An antibody Fv against a ThuA-like protein

Our target is a ThuA-like domain-containing protein from Prolixibacteraceae, and the sequence we use may be just one domain of it. The site is made largely of loops, flanked by stretches of helix and strand, and it mixes charged, polar and aromatic side chains.

The target sequence is: MVVTGGHDFDRQAFAGLFDSLEQIVWEELVQPKANQLMLETGFEQYDVLAFYDMFQEISNDEQAAFLKLLEQGKPMLFLHHALVSYQEWDEFQNIVGGRYYDQERYKNTPENGFSTYLHDTNIPVRLLAPEHPVTSGLKDFTLFDEVYGNTWVSPDVTPLLGTNHRESSPIIGWEHTYGASKVIYLQPGHGKSSYENPNYRRLLQNALLYLSK

The binder is an antibody Fv, and it starts as: VH: DVQLQESGPSLVKPSQTLSLTCSVTGDKISRNAWSWIRKFPGNRLEYMGYVGFLDETDYNPSLKSRISITRDTSKNQYYLDLNSVTTEDTATYYCANSDLEYWGQGTLVTVSA VL: DIVLTQSPATLSVTPGNSVSLSCRASQSVSKWLHWYQQKSHESPRLLIKAATERMSGIPSRFSGSGSGTDFTLSINSVETEDFGMYFCQQSFSLPKTFGGGTKLEIK

Structure prediction before any mutation:
């Protein structure tokens, strides 16, 4: 299940990305319906929930339902701007293992300042865990994408991807466990240049297969 | 309820910049992405582009060298600037949200010498 | 750019009869095809989202069907308030594009 909403994107190129993934069948669910359905179902027919939504609001009941999925072990993948979601939900940073602090929406002043972004830049992606299944068959590569700077990353995550881009936080992909669930975040995936990149496609396929096991 | 209202000049001379304002009420513009659309004489609609949550922009390639869409969250407004206009830019201009569900009433802009 | 071709350009109908409006895409747009109504001196009004999803407040006589390249807007028992322009619009591939429109008029 791929959850979208809150941001416009090239659906044709996005479908091309997911259709290229071996052993993966996917379908899209647009917010706010995904959060509403969490109140009614555990998404048992889906092996992985992949989030590509942005800025969603979430009620107290929907928060409880989201947490129940994680306690039951539903694997989750958060892509790119999904890090920016639920700015008013403090537990979300512990779910994802990271936080983007939006200047307009984050309710507090973060200790080290608000997060930043830079569109349309070449990102040197470094494999921080070359023996990990998620990075299997990959070498360091470059993407034309968007970076986030001054994000928070939990010290408890296993770093998977990094960058020396001067406008980026140094860790741009990781995994950790929340409740009974494996959780992965991948910062890349802003647009068509990533959706069509063979290295990004391999990375995403590896992550989904890893989470589905 | 979300309401959008276009404002700006109704007449612009060729080679000048067409500048329009969209005022939004009933929601904060920082919480959505916002678009400009125009309708030419003869009922042809053209999607012009949008400005998103993090000031990202995406413009119709036919306009990319001439168009700028910006926003001011403190005024709850977003703007269209179209440079170097010709008579072929005569149209009714609409602001709308990114999903094109909520539209302004439209403003006719005539480009004439 | 994805070209949306609407047919017929003009459709004359007697109130009470049913009509179908066609929209054909130059390549597949999956389900991401939307229908709008625009009456004289009004802004476009979204009727049908994602090929088949009728918007809140839209009368049940409006329905949408199709996927891929061929889409239909159906109006069962046309009423006098239904006369005006109808546009299809795709959001599958960037840039978003509109069809040329169908004028629905009284016979």
């Amino acid at each position: 299940m791929v959850v979208t909403g809150g941001h416009d994107f090239d659906r044709q190129a996005f479908a091309g990305l997911f259709d290229s993934l071996e052993q993966i069948v996917w379908e899209e669910l647009v917010q706010p319906k995904a959060n509403q359905l969490m109140l009614e179902t555990g998404f048992e027919q889906y092996d992985v929930l992949a989030f590509y939504d942005m800025f969603q609001e979430i009620s107290n009941d929907e928060q409880a339902a989201f947490l129940k999925l994680l306690e039951q072990g539903k694997p989750m993948l958060f892509l790119h701007h999904a890090l920016v979601s639920y700015q008013e939900w403090d537990e979300f940073q512990n779910i994802v293992g990271g936080r983007y602090y939006d200047q307009e929406r984050y309710k507090n002043t973060p200790e080290n300042g608000f997060s930043t972004y830079l569109h349309d830049t070449n990102i040197p992606v470094r494999l921080l865990a070359p023996e990990h299944p998620v990075t299997s068959g990959l070498k360091d590569f470059t993407l034309f994408d968007e970076v986030y700077g001054n994000t928070w990353v939990s010290p408890d995550v296993t770093p998977l991807l990094g960058t020396n881009h001067r406008e980026s936080s140094p860790i741009i992909g990781w995994e950790h466990t929340y409740g009974a669930s494996k959780v992965i975040y991948l910062q890349p995936g802003h647009g068509k240049s990533s959706y069509e990149n063979p290295n990004y496609r391999r990375l995403l396929q590896n992550a989904l297969l890893y989470l589905s096991k | 309820d979300v309401q959008l209202q276009e404002s700006g000049p109704s007449l612009v001379k060729p080679s000048q910049t067409l500048s329009l304002t969209c005022s939004v009420t009933g929601d904060k513009i920082s919480r959505n992405a916002w678009s400009w659309i125009r309708k030419f004489p003869g009922n042809r609609l053209e999607y012009m582009g949008y400005v998103g949550f993090l000031d990202e922009t995406d413009y119709n390639p036919s306009l990319k060298s001439r168009i700028s869409i910006t926003r001011d969250t403190s005024k709850n407004q977003y703007y269209l600037d179209l440079n170097s206009v010709t008579t072929e830019d005569t149209a009714t201009y609409y602001c709308a949200n990114s999903d094109l569900e909520y539209w302004g009433q439209g403003t006719l802009v005539t480009v004439s010498a | 750019d994805i070209v949306l071709t609407q047919s017929p350009a003009t459709l004359s109908v007697t109130p009470g009869n049913s009509v179908s409006l066609s929209c054909r895409a130059s390549q597949s747009v999956s389900k991401w095809l939307h229908w709008y109504q625009q009456k004289s001196h009004e802004s476009p009004r979204l009727l049908i989202k994602a090929a088949t999803e009728r918007m809140s407040g839209i009368p049940s006589r409006f329905s949408g069907s199709g996927s891929g390249t061929d889409f239909t807007l159906s109006i069962n028992s046309v009423e006098t308030e239904d006369f005006g322009m109808y546009f299809c619009q795709q959001s599958f591939s960037l840039p978003k594009t509109f069809g040329g429109g169908t004028k629905l008029e009284i016979k």

Numbering runs sequentially along each chain. Every structure and binding outcome here comes from prediction, and none has been measured.

In the starting model, CDR-H2 of VH lies against target His7, Met54, Phe55, Tyr117 and His119, while CDR-H1 reaches target Glu104 and Arg105. VL covers target Asp8 through Gln12 with CDR-L3 and extends to target Glu28 and Val30 with CDR-L1. We compare each variant with the working design, the best one so far.

We begin with VH E56K, which is predicted to bind much more weakly. VH Glu56, in CDR-H2, hydrogen bonds to target His7 and rests against both it and target His119. With lysine, the model cannot place the Fv reliably. Histidines can donate hydrogen bonds to a carboxylate, so reversing the charge probably removes a well-matched partner.

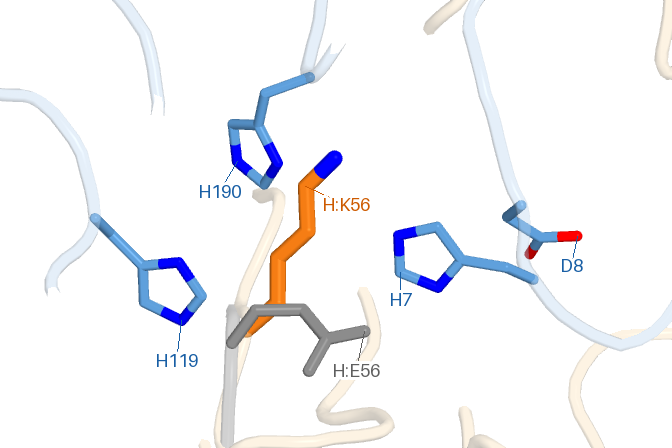
VH E56K near target His7, Asp8, His119 and His190, with the old side chain in gray, the new one in orange and target residues in blue. Throughout, dashed lines are the polar contacts of just the one model drawn; the text goes by what most predictions agree on, which may be fewer bonds.

With VH E56D, predicted affinity is essentially unchanged. The shorter aspartate keeps the hydrogen bond to target His7, though it stops packing there, and adds a backbone hydrogen bond with target His119. The acidic group seems to matter more than its reach. We stay with the starting design.

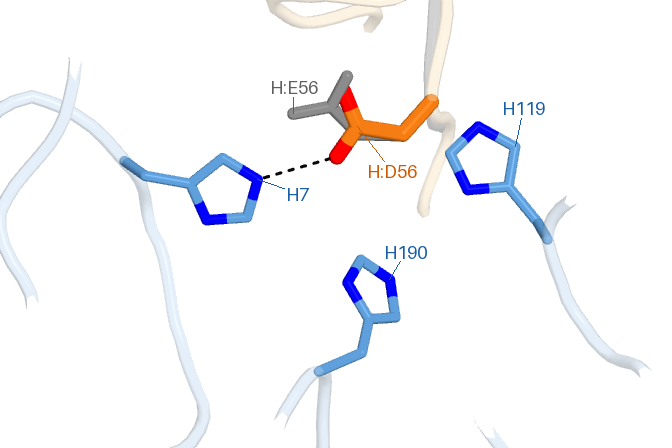
VH E56D beside target His7, His119 and His190.

Next come VH Y50Q and L54I together with VL E53K and F92L. Predicted affinity falls sharply. Before the change, VH Tyr50 lies on target Asp8, VH Leu54 on target Met54 and Tyr117, and VL Phe92 on target Arg11 and Gln12; VL Glu53 has no stable contact. No dependable pose emerges afterward, and we cannot single out a cause.

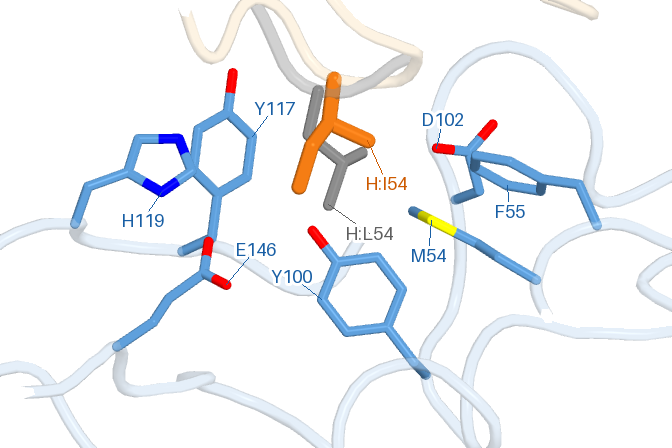
VH L54I, laid onto the working design's pose, near target Met54, Phe55 and Tyr117.

A variant combining VH F53L, L54T and S98N with VL S91G is also predicted to bind far more weakly. VH Ser98 and VL Ser91 only graze the target, but VH Phe53 covers target Gly6, Met54 and Phe55, right beside VH Leu54. Shrinking both hydrophobic residues may loosen CDR-H2, although the variant's placement is too uncertain to tell.

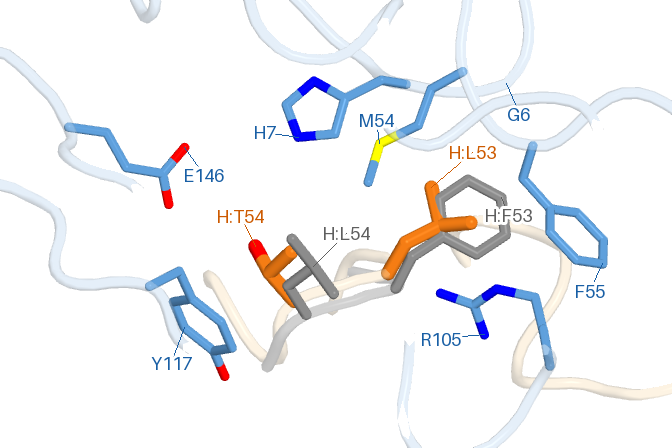
VH L54T and F53L near target Gly6, Met54, Phe55 and Tyr117.

For VH F53Y, D55N and E56R with VL F92L, predicted affinity drops steeply. The Fv again has no well-defined position. Two acids leave CDR-H2, including the partner of target His7, and a positive charge arrives. That echoes the lysine result, but the added hydroxyl at VH 53 or the lost ring at VL 92 could contribute.

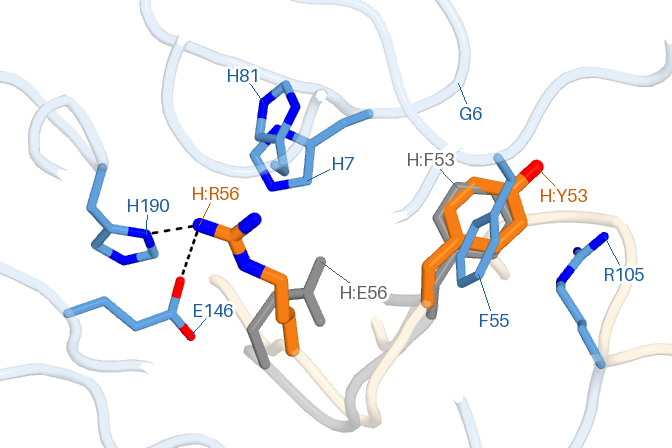
VH E56R and F53Y near target His7, Phe55, Arg105 and His190.

VL F92R, on its own, is predicted to bind much more weakly. VL Phe92, in CDR-L3, lies along target Arg11 and Gln12 and forms backbone hydrogen bonds with them. The arginine variant yields no trustworthy pose. Plausibly, it gives up a useful flat surface while bringing a positive charge next to target Arg11.

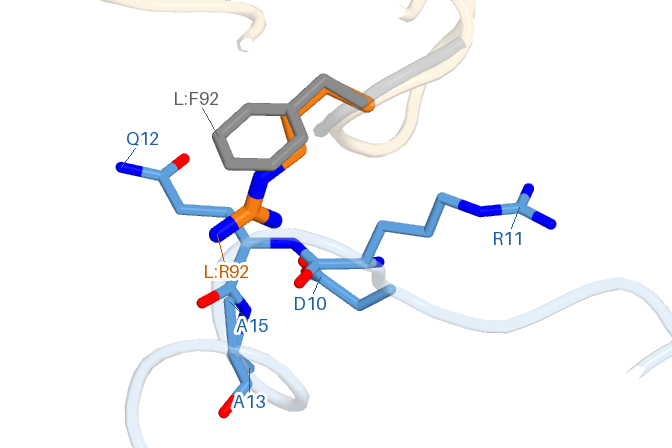
VL F92R, laid onto the working design's pose, near target Asp10, Arg11, Gln12 and Ala15.

VL Q27Y leaves predicted affinity about where it was. The glutamine in CDR-L1 hydrogen bonds to target Gln12, whereas the tyrosine packs against it. Either contact appears adequate, and we keep the glutamine.

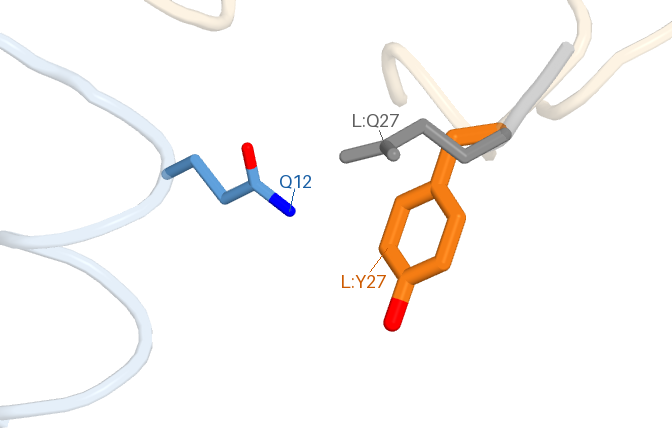
VL Q27Y beside target Gln12.

Now take VH L54F, which is predicted to bind more tightly. Leucine touches target Met54 and Tyr117. Phenylalanine keeps those contacts and the backbone hydrogen bond to target Tyr117, and it also reaches target Phe55, Val84 and Tyr100. The ring probably fills an aromatic-lined pocket that leucine only partly occupies. Although VH Glu56 loses its packing against the target histidines, this becomes the working design.

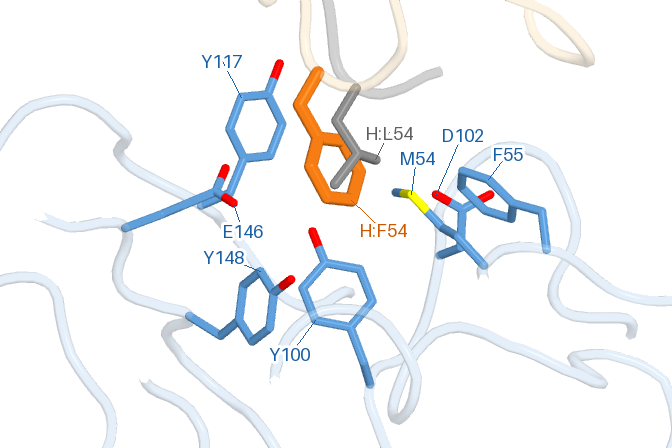
VH L54F among target Met54, Phe55, Tyr100, Tyr117 and Tyr148.

On that background, VH S30T makes little difference to predicted affinity. Threonine in CDR-H1 preserves serine's packing on target Glu104 and its backbone hydrogen bond with target Arg105, but loses the hydrogen bond to that glutamate. That bond apparently counts for little, and serine stays.

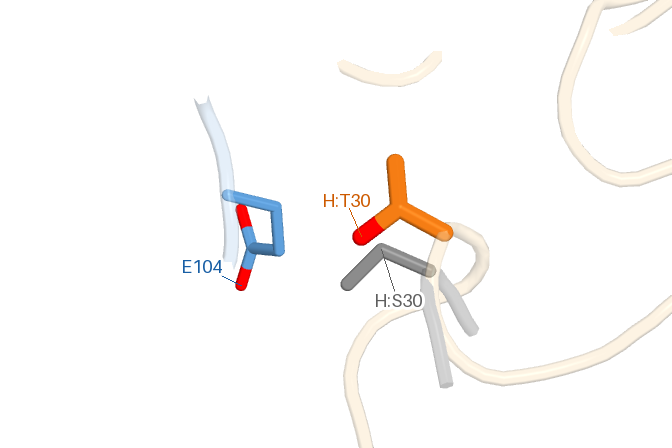
VH S30T beside target Glu104.

With VL W32E, predicted affinity falls a long way. The tryptophan in CDR-L1 spans target Arg11, Glu28 and Val30. Glutamate forms a salt bridge with the arginine but loses the other two residues, and contacts shift in VH as well. An exposed ion pair is probably poor compensation for a broad ring, especially with acidic target Glu28 nearby.

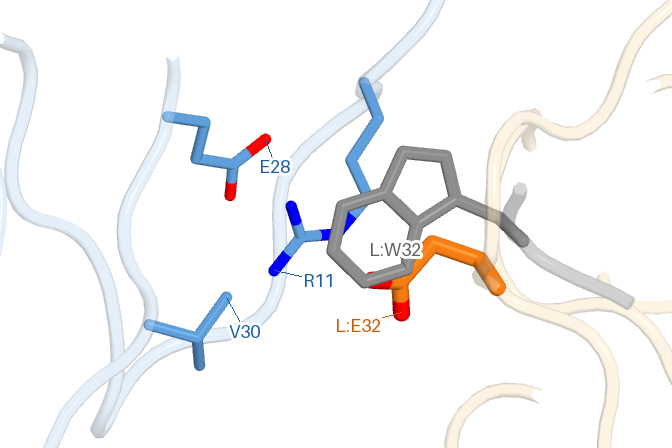
VL W32E near target Arg11, Glu28 and Val30.

The VH F54I variant is predicted to bind far more weakly. The ring's contacts, from target Met54 to Tyr117, give way to an unresolved binding mode. Isoleucine is hydrophobic too, but it is smaller and branches close to the backbone, so shape likely matters in this pocket.

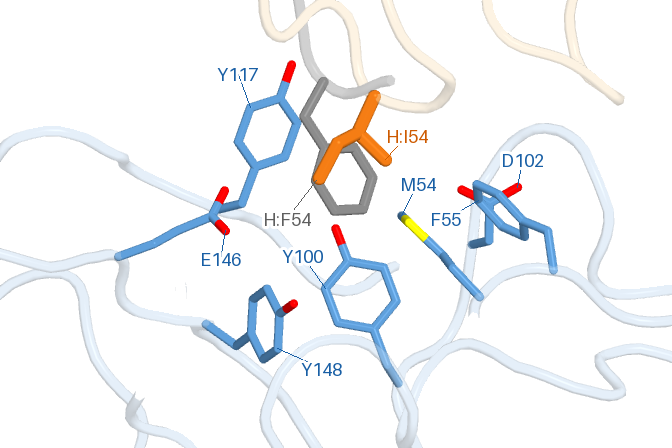
VH F54I among target Met54, Phe55, Tyr100, Tyr117 and Tyr148.

We then combine VH A33G, F53P, D55L and E56D, and predicted affinity rises. VH Pro53 retains the old ring's contacts with target Met54 and Phe55 and adds target His7. VH Asp56 keeps the hydrogen bond to that histidine and packs against target His119 and His190. VH 33 has no stable contact before or after, and VH 55 still only brushes the target.

Nearby, VH Phe54 trades target Phe55 for Tyr148, and the backbone hydrogen bond with target Arg105 passes from VH Ser30 to VH Arg31. Proline may help the loop settle, but no single substitution can take the credit, and E56D alone was neutral earlier. All four enter the working design.

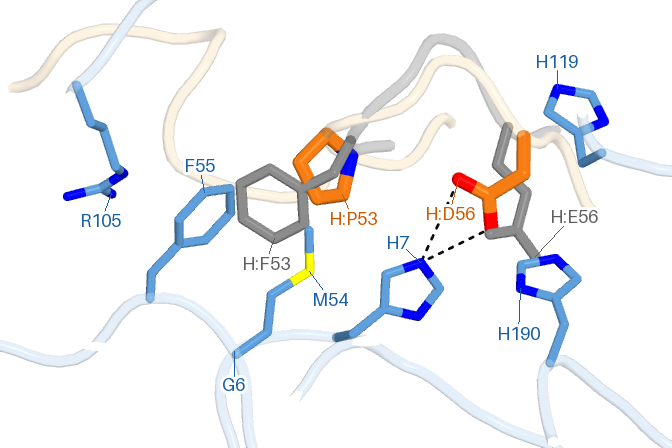
VH F53P and E56D near target His7, Met54, Phe55, His119 and His190.

VH P53W, F54I and D56K with VL S93D give a variant predicted to bind much more weakly. Its pose is unreliable. It repeats two substitutions that were each damaging alone, removing the pocket ring and the acid by the histidines. We therefore learn little about tryptophan at VH 53, or about replacing VL Ser93, which hydrogen bonds to target Gln12.

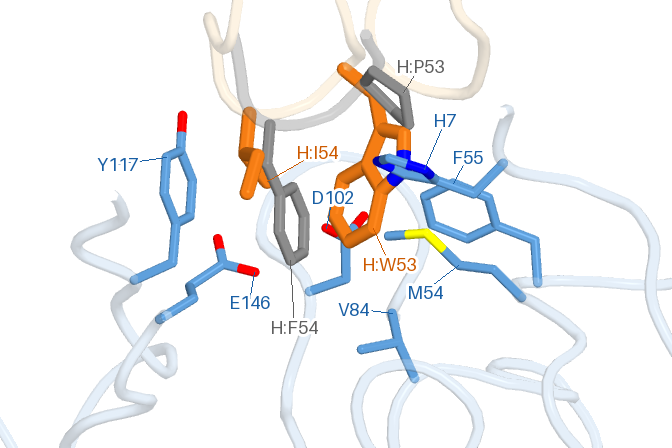
VH F54I and P53W, laid onto the working design's pose, near target His7, Met54, Phe55 and Tyr117.

When VH R31W and L55I join VL W32S and S91Y, predicted affinity falls. VH Trp31 keeps arginine's contacts with target Arg105 without the like charge, VH Ile55 remains marginal, and VL Tyr91 now packs on target Arg11. However, VL Ser32 hardly reaches that arginine and leaves target Glu28 and Val30 uncovered. The missing tryptophan is a likely cause, though it is not isolated here.

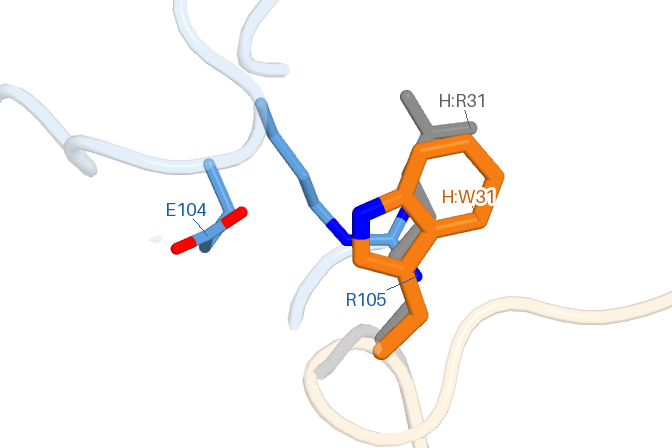
VH R31W beside target Glu104 and Arg105.

The combination of VH P53F and D56E with VL W32Y and M55E is predicted to bind far more weakly. VH Phe53 adds target Gly6, while VH Glu56 keeps its bond to target His7 but loses target His190. VL Tyr32 packs on target Arg11 and Glu28 and hydrogen bonds to the latter, yet misses target Val30. VL 55 stays clear of the target. Undoing part of the CDR-H2 change and shrinking the VL ring may both cost something, but these modest contact differences do not explain so large a fall.

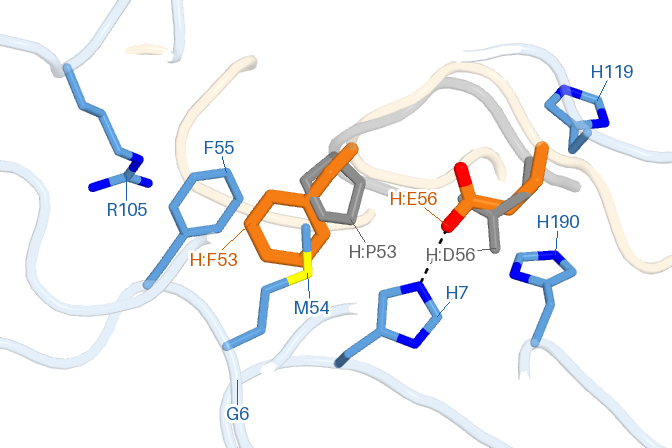
VH P53F and D56E near target Gly6, His7, Met54, Phe55, His119 and His190.

The best design overall carries VH A33G, F53P, L54F, D55L and E56D, with VL unchanged. It is predicted to bind much more tightly than the start, with a confidently modelled interface.

Its sequence is: VH: DVQLQESGPSLVKPSQTLSLTCSVTGDKISRNGWSWIRKFPGNRLEYMGYVGPFLDTDYNPSLKSRISITRDTSKNQYYLDLNSVTTEDTATYYCANSDLEYWGQGTLVTVSA VL: DIVLTQSPATLSVTPGNSVSLSCRASQSVSKWLHWYQQKSHESPRLLIKAATERMSGIPSRFSGSGSGTDFTLSINSVETEDFGMYFCQQSFSLPKTFGGGTKLEIK

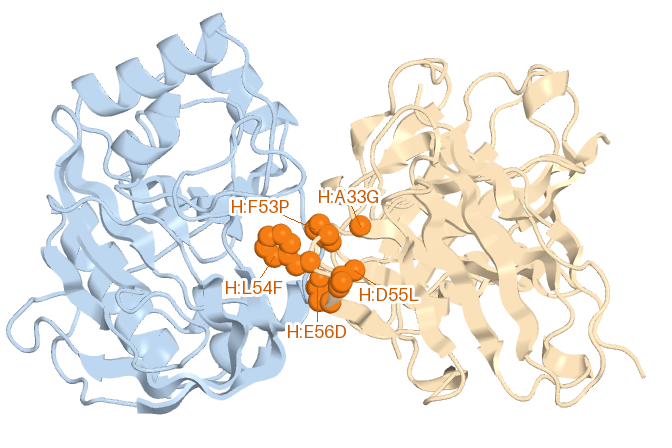
The final complex, with the target in pale blue, the binder in pale orange and side chains that differ from the start as orange spheres.

So what does this target want? In VH, the predictions favor phenylalanine at 54, among target Met54, Val84, Tyr100, Tyr117 and Tyr148, and an acid at 56, facing target His7. Proline at VH 53 suits the best design, though it is tested only alongside other substitutions. In VL, they favor tryptophan at 32, across target Arg11, Glu28 and Val30, and phenylalanine at 92, along target Arg11 and Gln12. VL Lys96 forms a salt bridge with target Asp8 in the best design, but is never varied, while VH 30 and VL 27 tolerate the changes tried.

The predictions argue against a positive charge at VH 56 or VL 92, a beta-branched side chain at VH 54, and exchanging the broad ring at VL 32 for a smaller residue, even one that offers a new salt bridge or hydrogen bond.